The target is a bacterial GNAT family acetyltransferase.

Target sequence: MADMLVNLLKLPPLTPLLQDLRRAGVVVRRAAPYEIGRVRRFVERHFTAAWADEISVGYANKPVSVFLAIREGDVLGFAAYECTRRGFFGPTGVEERERGKGIGKALLLAALHGLAEMGYAYGIIGGVGPAEFYASAVGATLIPDSTPGIYADPLSDTDPRDGEAPPR

Starting minibinder sequence: RRFSSDSESSEDYRRLRRLFREFEKNPGDEELYEELSELFKKLAKQFGDDDELFDMFMQFSQNSFRPYLRR

Modelled complex:
């Protein structure tokens, strides 16, 4: 698994994707601060609680660094940036029933444009699998020696000392 | 009358959707991770711009990048 570098100075235009989605009744916009509970519940329901925790970091940013895809008041998907680490895109997800409609691409580009608006010239996508998807979507290129990257020395899955009385 | 190659793609997509649903339930399953990785590689070489494949890959990639979801 290698991280990928995106030239934020050469991103594809976002506006045509947003116009296509709006014609289908889908709005892509930033989350508002007061929506954090609703957004966390959406992410927990369709993905994981750990992603909900991770994207909550974005609510400390001004503007909030989380985008939503919305239809008639319902959240369909999300994309975060500047949450995992400075300059990183992710996490992102589109709920199962809304896949295949261009929502994921719009969310990716919205978040990368958000990184550019912060003043980054280059952004980072942590990724797994064939580079062709990120390369074709946003011109990403591989970062050498990026594994394990930002996740070196992880906590163990369990602490065997949980429940032990402390020594005196 | 002309058939496209959609029947092969449809079968791969059905397998992908099935494996991906299982992955969502068990994101730490190494066998599912390996099977999905192989299938994404196969489909990436055969498909250009496919929004459903894109959305599934993005979620797979973003999940698998994060070791706290794969432990």

All structures and effects on binding are a prediction model's estimates, presumably reasonable but not measured.

The first candidate makes the binder replacements R21→Y, D51→L and D55→E. Originally, R21 forms a salt bridge with target E96, D51 pairs with target K105 and hydrogen-bonds to the G102 backbone, and D55 bonds to the backbone of target G100 and G104. Against the starting design, which serves as the baseline until bettered, this candidate likely loses heavily on binding. The binder docks differently, with Y21 making no steady contact, L51 grazing target R85 and E55 pairing with target R86. The original polar contacts may help fix its position.

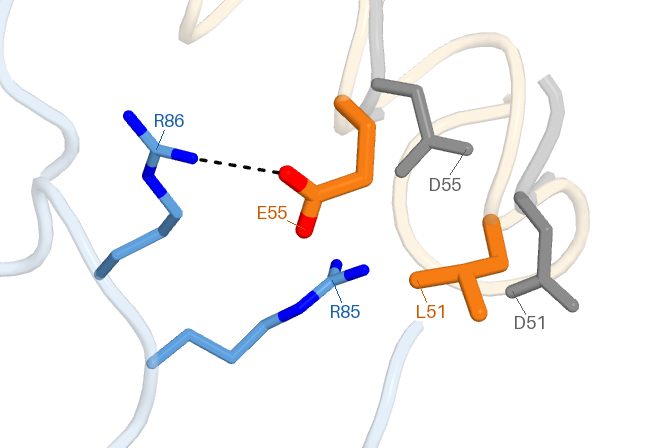
Binder D55→E and D51→L near target R85 and R86, with the old binder laid onto the new pose, old side chains gray, new ones orange and target residues blue. Throughout, dashed lines are the polar contacts of just the one model drawn; the description keeps to bonds found in a majority of the models.

The next candidate combines R21→K, L53→S and F54→Y. Binder R21 pairs with target E96, while in the third helix L53 rests on target F133 and F54 lies against target G104, K105, L108 and A137. Carrying these replacements, the binder is predicted to bind far worse than the baseline. No reliable pose emerges. Added hydroxyl groups may suit this largely nonpolar patch poorly.

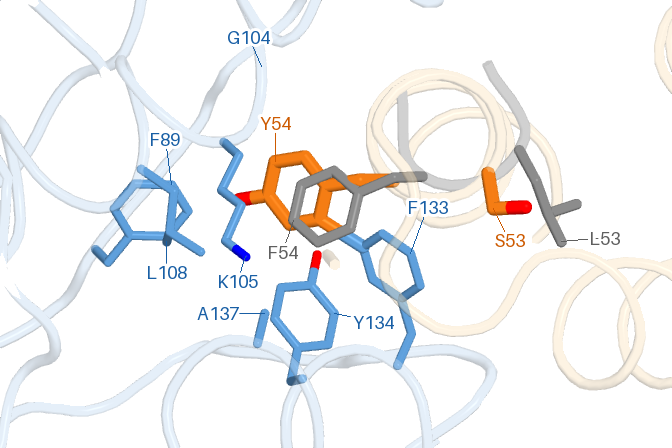
Binder F54→Y and L53→S, with target K105, L108, F133 and A137.

F20→Y, K41→Y and D51→Y place a tyrosine in each binder helix. The old residues contact target R99, P130 and the G100/G102/K105 site, respectively. Per the model, binding moves sharply downward from the baseline. In a different pose, Y41 meets target L5 and the L142 backbone, while Y20 and Y51 find no lasting partner. A bulky ring at 51 plausibly cannot mimic aspartate against the target's glycine-rich loop.

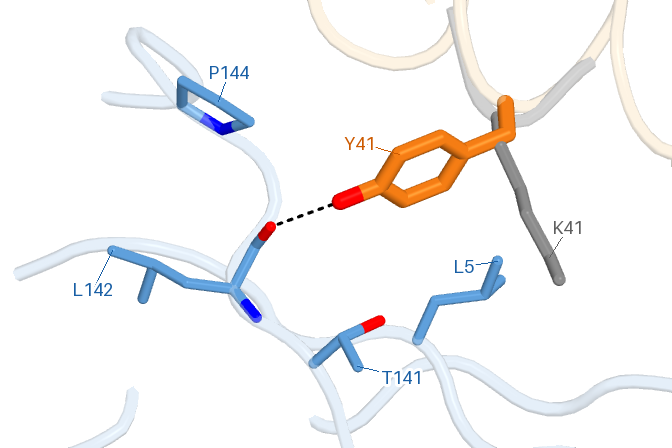
Binder K41→Y near target L5 and L142, with the old binder laid onto the new pose.

F57→Y and P67→A alter a binder ring lying on target P130, F133 and Y134, and a tail proline lying on target Y151. The predicted result is a regression from the baseline. Y57 keeps those neighbours and adds a hydrogen bond to the target P130 backbone, but A67 disengages and binder F65 leaves target F88 and G126. The new bond apparently cannot offset the lost packing, and either replacement could be responsible.

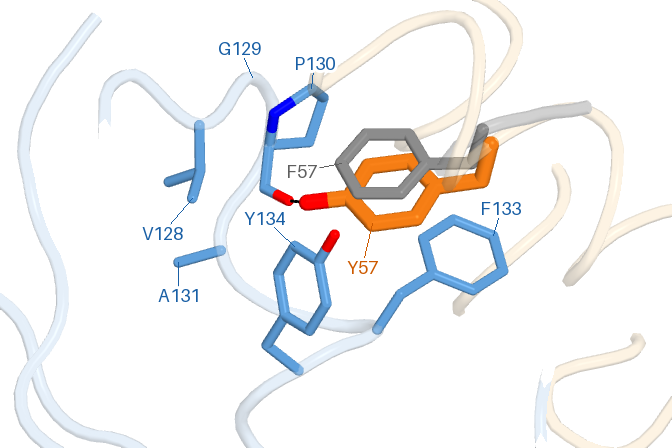
Binder F57→Y among target P130, F133 and Y134.

D51→G, F54→T and Q62→H all fall in the binder's third helix, where D51 holds the target's glycine-rich loop, F54 covers the patch around target L108, and Q62 touches target W51 and T92. Modelled with the target, this variant seems a much weaker binder. The pose shifts: G51 only brushes target G100, T54 meets target F133, and H62 lies against target W51, G90 and P91. Shrinking both 51 and 54 probably loosens this end of the helix.

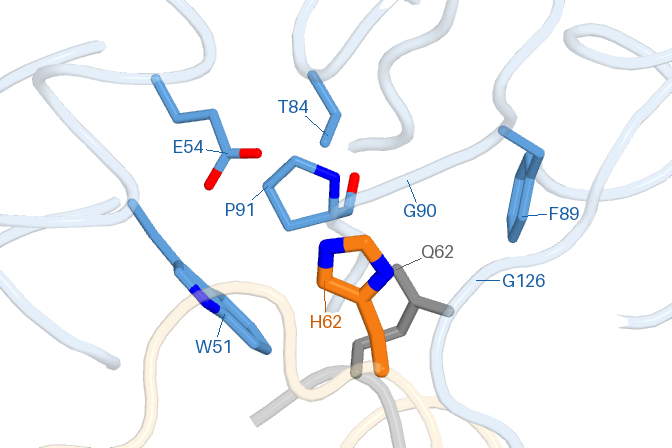
Binder Q62→H beside target W51, G90 and P91.

Another candidate carries D49→M, E52→S and S61→N. Binder D49 lightly touches target K105, E52 skims target R99 and G100, and S61 hydrogen-bonds to target Y134. Against the baseline, the combination likely loses on binding by a wide margin. The binder cannot be placed with confidence. Less negative charge near the target's basic residues, or crowding at 61, could contribute.

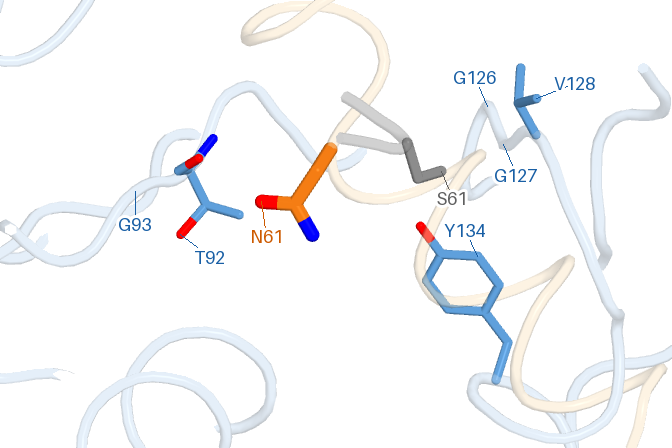
Binder S61→N near target G127 and Y134, with the variant laid onto the earlier design's pose.

Y33→V, D55→N and M58→N change binder residues that meet, respectively, target V128, the G100 and G104 backbone, and a pocket of F89, T92, L108 and Y134. With these replacements, the binder is expected to bind far worse than the baseline. There is no dependable pose to inspect. Asparagine is presumably too short and polar for the methionine's pocket, and lacks the charge that suits aspartate to backbone NH groups.

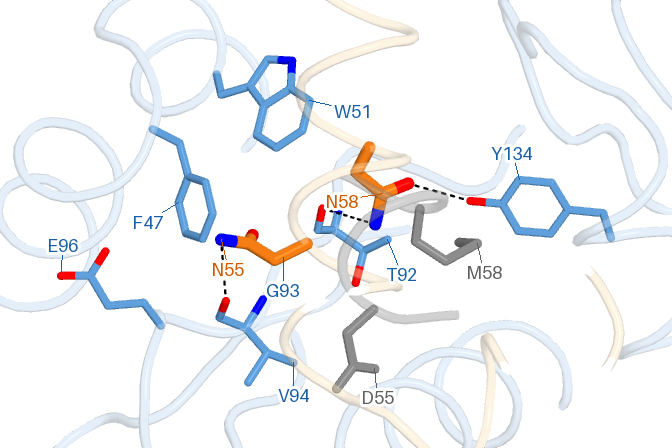
Binder D55→N and M58→N, with target W51, T92, V94 and Y134.

In the candidate with K41→Y, F54→E and S61→L, the outgoing binder residues touch target P130, the L108 patch and Y134, respectively. Computed binding falls far below the baseline, and the pose is uncertain. Burying a carboxylate at 54 is probably costly, and leucine at 61 adds bulk while giving up a hydrogen-bonding group.

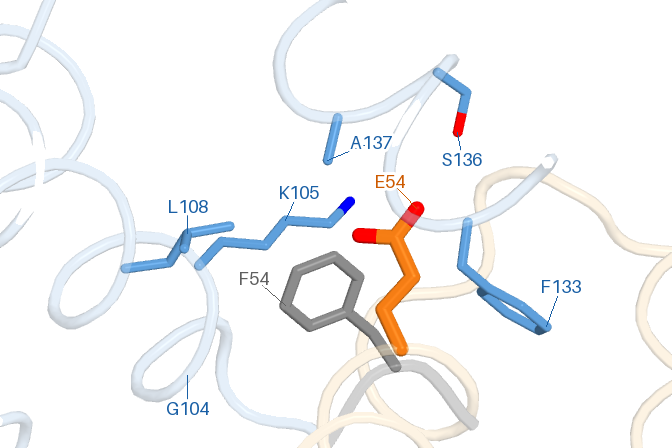
Binder F54→E near target K105, L108 and A137, with the variant laid onto the earlier design's pose.

F40→Y and L69→Q affect a second-helix contact with target P130 and a tail contact with target T48 and W51. The prediction is a large regression from the baseline. Y40 touches target P130 and F133, but Q69 has no stable partner, and binder K41 and F57 lose target P130 and Y134, respectively. The tail may need a nonpolar anchor, or the new hydroxyl may disturb nearby packing.

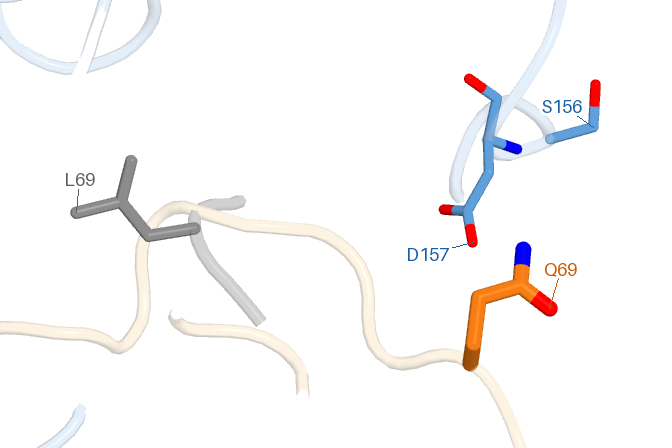
Binder L69→Q near target S156 and D157, with the old binder laid onto the new pose.

F54→L, F65→R and R66→Q come next. Binder F54 occupies the target's L108 patch, F65 sits among target F88, G126, I150 and Y151, and R66 forms a salt bridge with target E54. The modelled variant seems about as good a binder as the baseline and is not kept. L54 retains target K105 and A137, R65 lies along target G126, G127 and Y151, and Q66 touches target W51 and hydrogen-bonds to E54. Each replacement appears to preserve part of its predecessor's role.

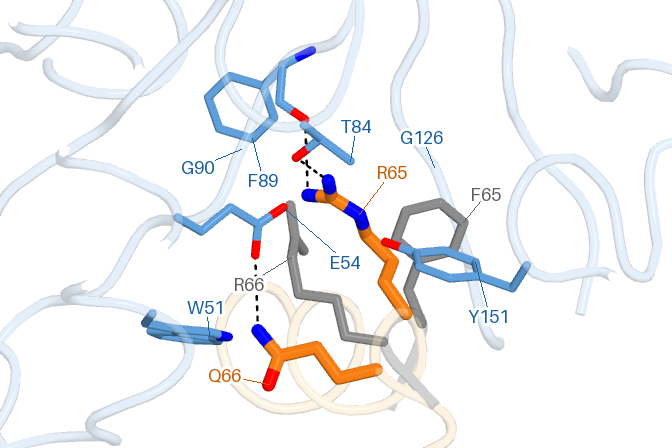
Binder F65→R and R66→Q, with target W51, E54, G126 and Y151.

S37→Y and A44→K enlarge two residues in the binder's second helix. S37 has no consistent target contact, and A44 touches target F133. Against the baseline, the pair likely wins on binding, and both replacements are carried forward. Y37 now rests on target G129 and P130, while K44 runs along target E132 and F133 and hydrogen-bonds to S136. The longer side chains seem to fill space at the interface edge, although their separate contributions are unknown.

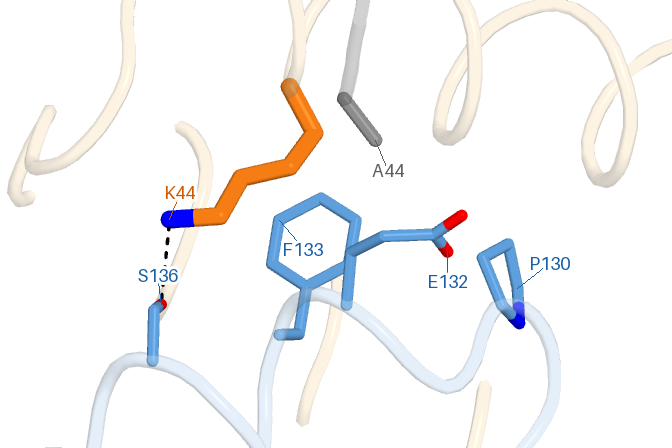
Binder A44→K beside target E132, F133 and S136.

On this new baseline, K44→R and L69→M exchange the lysine just introduced and the leucine touching target T48 and W51. Carrying both, the binder is predicted to bind much like the baseline, which stays in place. R44 keeps target F133 and the bond to S136, and M69 keeps target T48. A long cation at 44 and a nonpolar chain at 69 may matter more than their exact shapes.

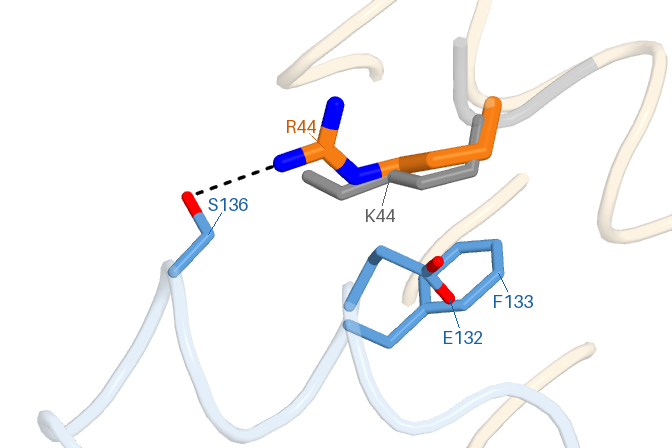
Binder K44→R beside target E132, F133 and S136.

F40→K and K44→H replace two binder residues that both contact target F133 in the baseline, with K44 also bonding to target S136. Per the model, binding drops steeply. K40 meets target P130, H44 only skims target E132 and S136, and binder L53 also loses target F133. Thinner packing around that target ring is a plausible cause.

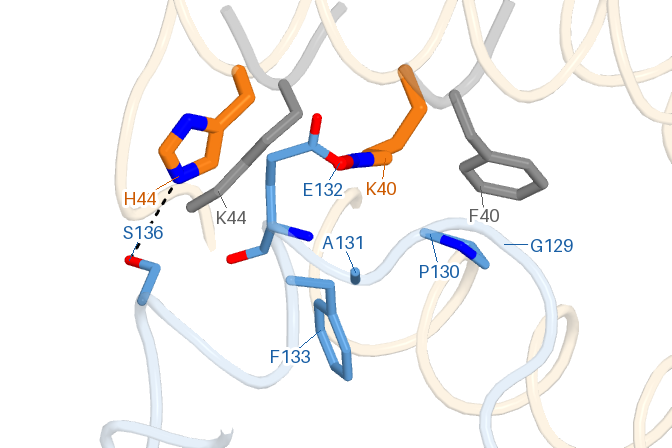
Binder K44→H and F40→K, with target P130, E132, F133 and S136.

D51→T, F57→V and R71→Y form another candidate. Binder D51 adjoins target G100 and G102, F57 spans target V128, G129, P130, F133 and Y134, and R71 grazes target D157. The computed outcome is a severe regression from the baseline. No convincing pose is found. Valine is probably too small to cover the phenylalanine's site, though losing the aspartate may also matter.

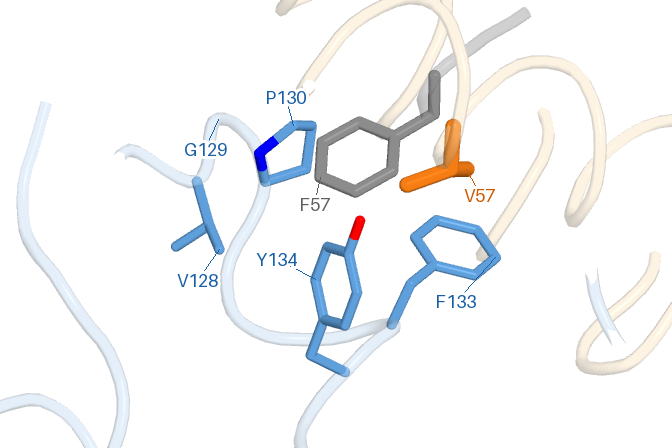
Binder F57→V, with target V128, P130, F133 and Y134.

F57→Y is now combined with Q62→F and R70→Q. Binder F57 fills the site around target P130, Q62 touches target W51 and P91, and R70 has no regular partner. Modelled in complex, the variant seems a far weaker binder than the baseline. Y57 bonds to the backbone of target G129 and P130, and F62 spreads over target W51 and F89 through T92. However, binder K44, F54 and F65 lose target S136, F133 and F88, respectively, suggesting that the added bulk unseats neighbouring contacts.

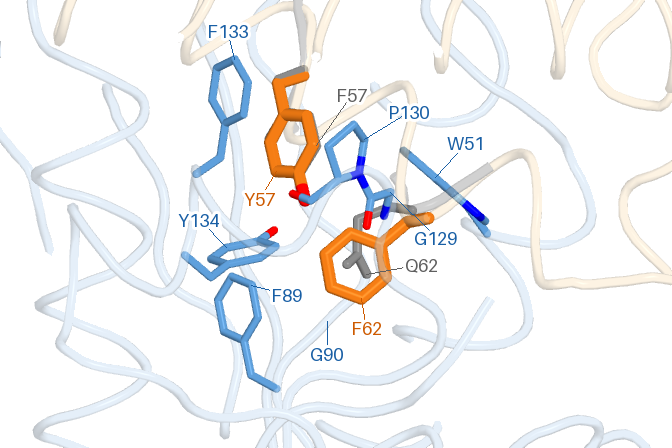
Binder Q62→F and F57→Y, with target W51, F89, G129 and P130.

R21→M, D49→S and F65→H alter marginal contacts with target E96, K105 and S136, along with the binder ring lodged among target F88, G126, G127, I150 and Y151. Against the baseline, this set likely loses on binding. M21 is unengaged, S49 makes a backbone hydrogen bond with target K105, and H65 retains only target G126 and Y151. Binder F54 also slips off target L108 and F133, so reduced nonpolar packing may explain the decline.

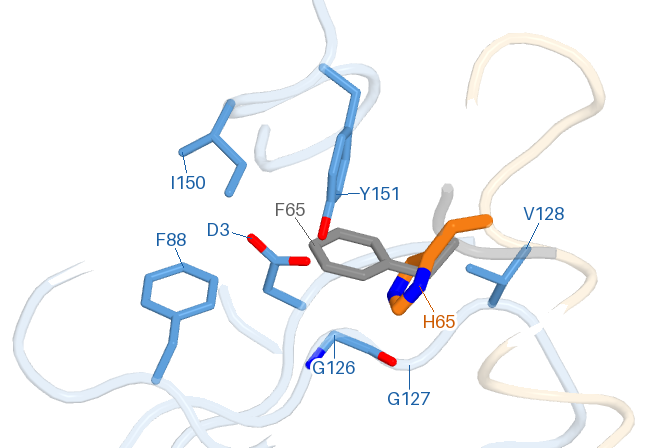
Binder F65→H, with target F88, G126, I150 and Y151.

S7→P, F20→L and R70→Q involve peripheral binder positions: F20 just reaches target R99, and the others make no persistent contact. Carrying these replacements, the binder is predicted to bind better than the baseline, and all three are kept. P7 remains unengaged, L20 still brushes target R99, and Q70 grazes target D157. Elsewhere, binder Q59 gains a hydrogen bond to the target T92 backbone. Contacts at the replaced positions do not explain the gain.

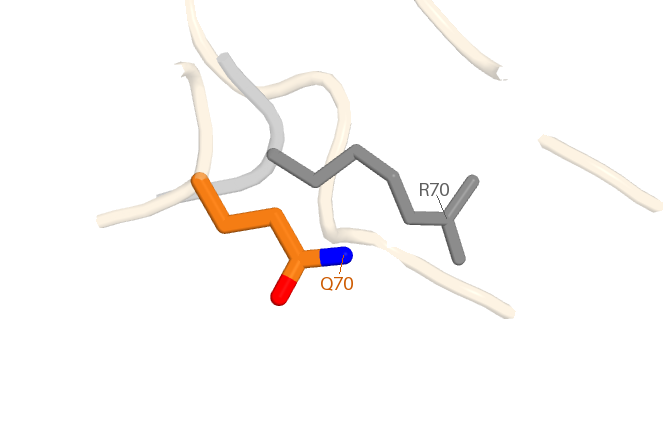
Binder R70→Q, with no target residue close enough to be drawn.

The best design overall carries S7→P, F20→L, S37→Y, A44→K and R70→Q, and is predicted to bind better than the start, with a confidently modelled interface.

Final sequence: RRFSSDPESSEDYRRLRRLLREFEKNPGDEELYEELYELFKKLKKQFGDDDELFDMFMQFSQNSFRPYLQR

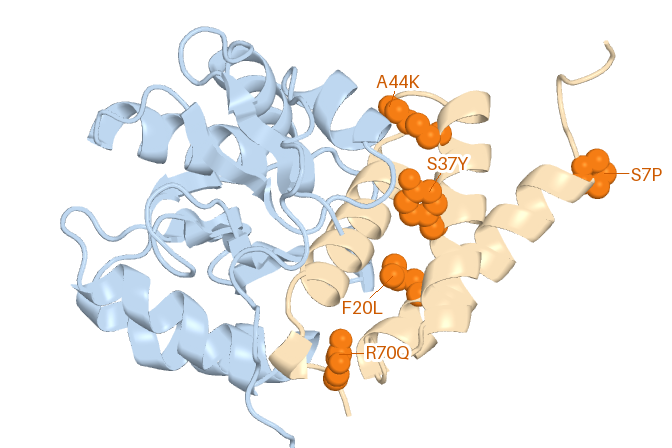
The whole final complex, with the target pale blue, the binder pale orange and side chains that differ from the start as orange spheres.

The predictions favor a binder whose third helix carries the interface, although grouped replacements leave each position's role an inference. On that helix they favor aspartates at 51 and 55 against the target's glycine-rich loop, and nonpolar F54, F57 and M58 against the surface around target L108, P130 and F133. Small, polar S61 bonds to target Y134, and glutamines at 59 and 62 bond to the target T92 backbone. On the second helix they favor F40, together with tyrosine at 37 and a long cation at 44, covering target G129, P130, F133 and S136. Toward the tail, they favor a large side chain at 65, a hydrogen-bond donor at 66 for target E54, and a nonpolar residue at 69.

Replacements that preserve these roles can be tolerated, as with L54, R65 and Q66 together. The predictions disfavor combinations that remove the aspartates, put polar groups at 40, 54, 57 or 58, shrink 57 or enlarge 61, even where new contacts appear.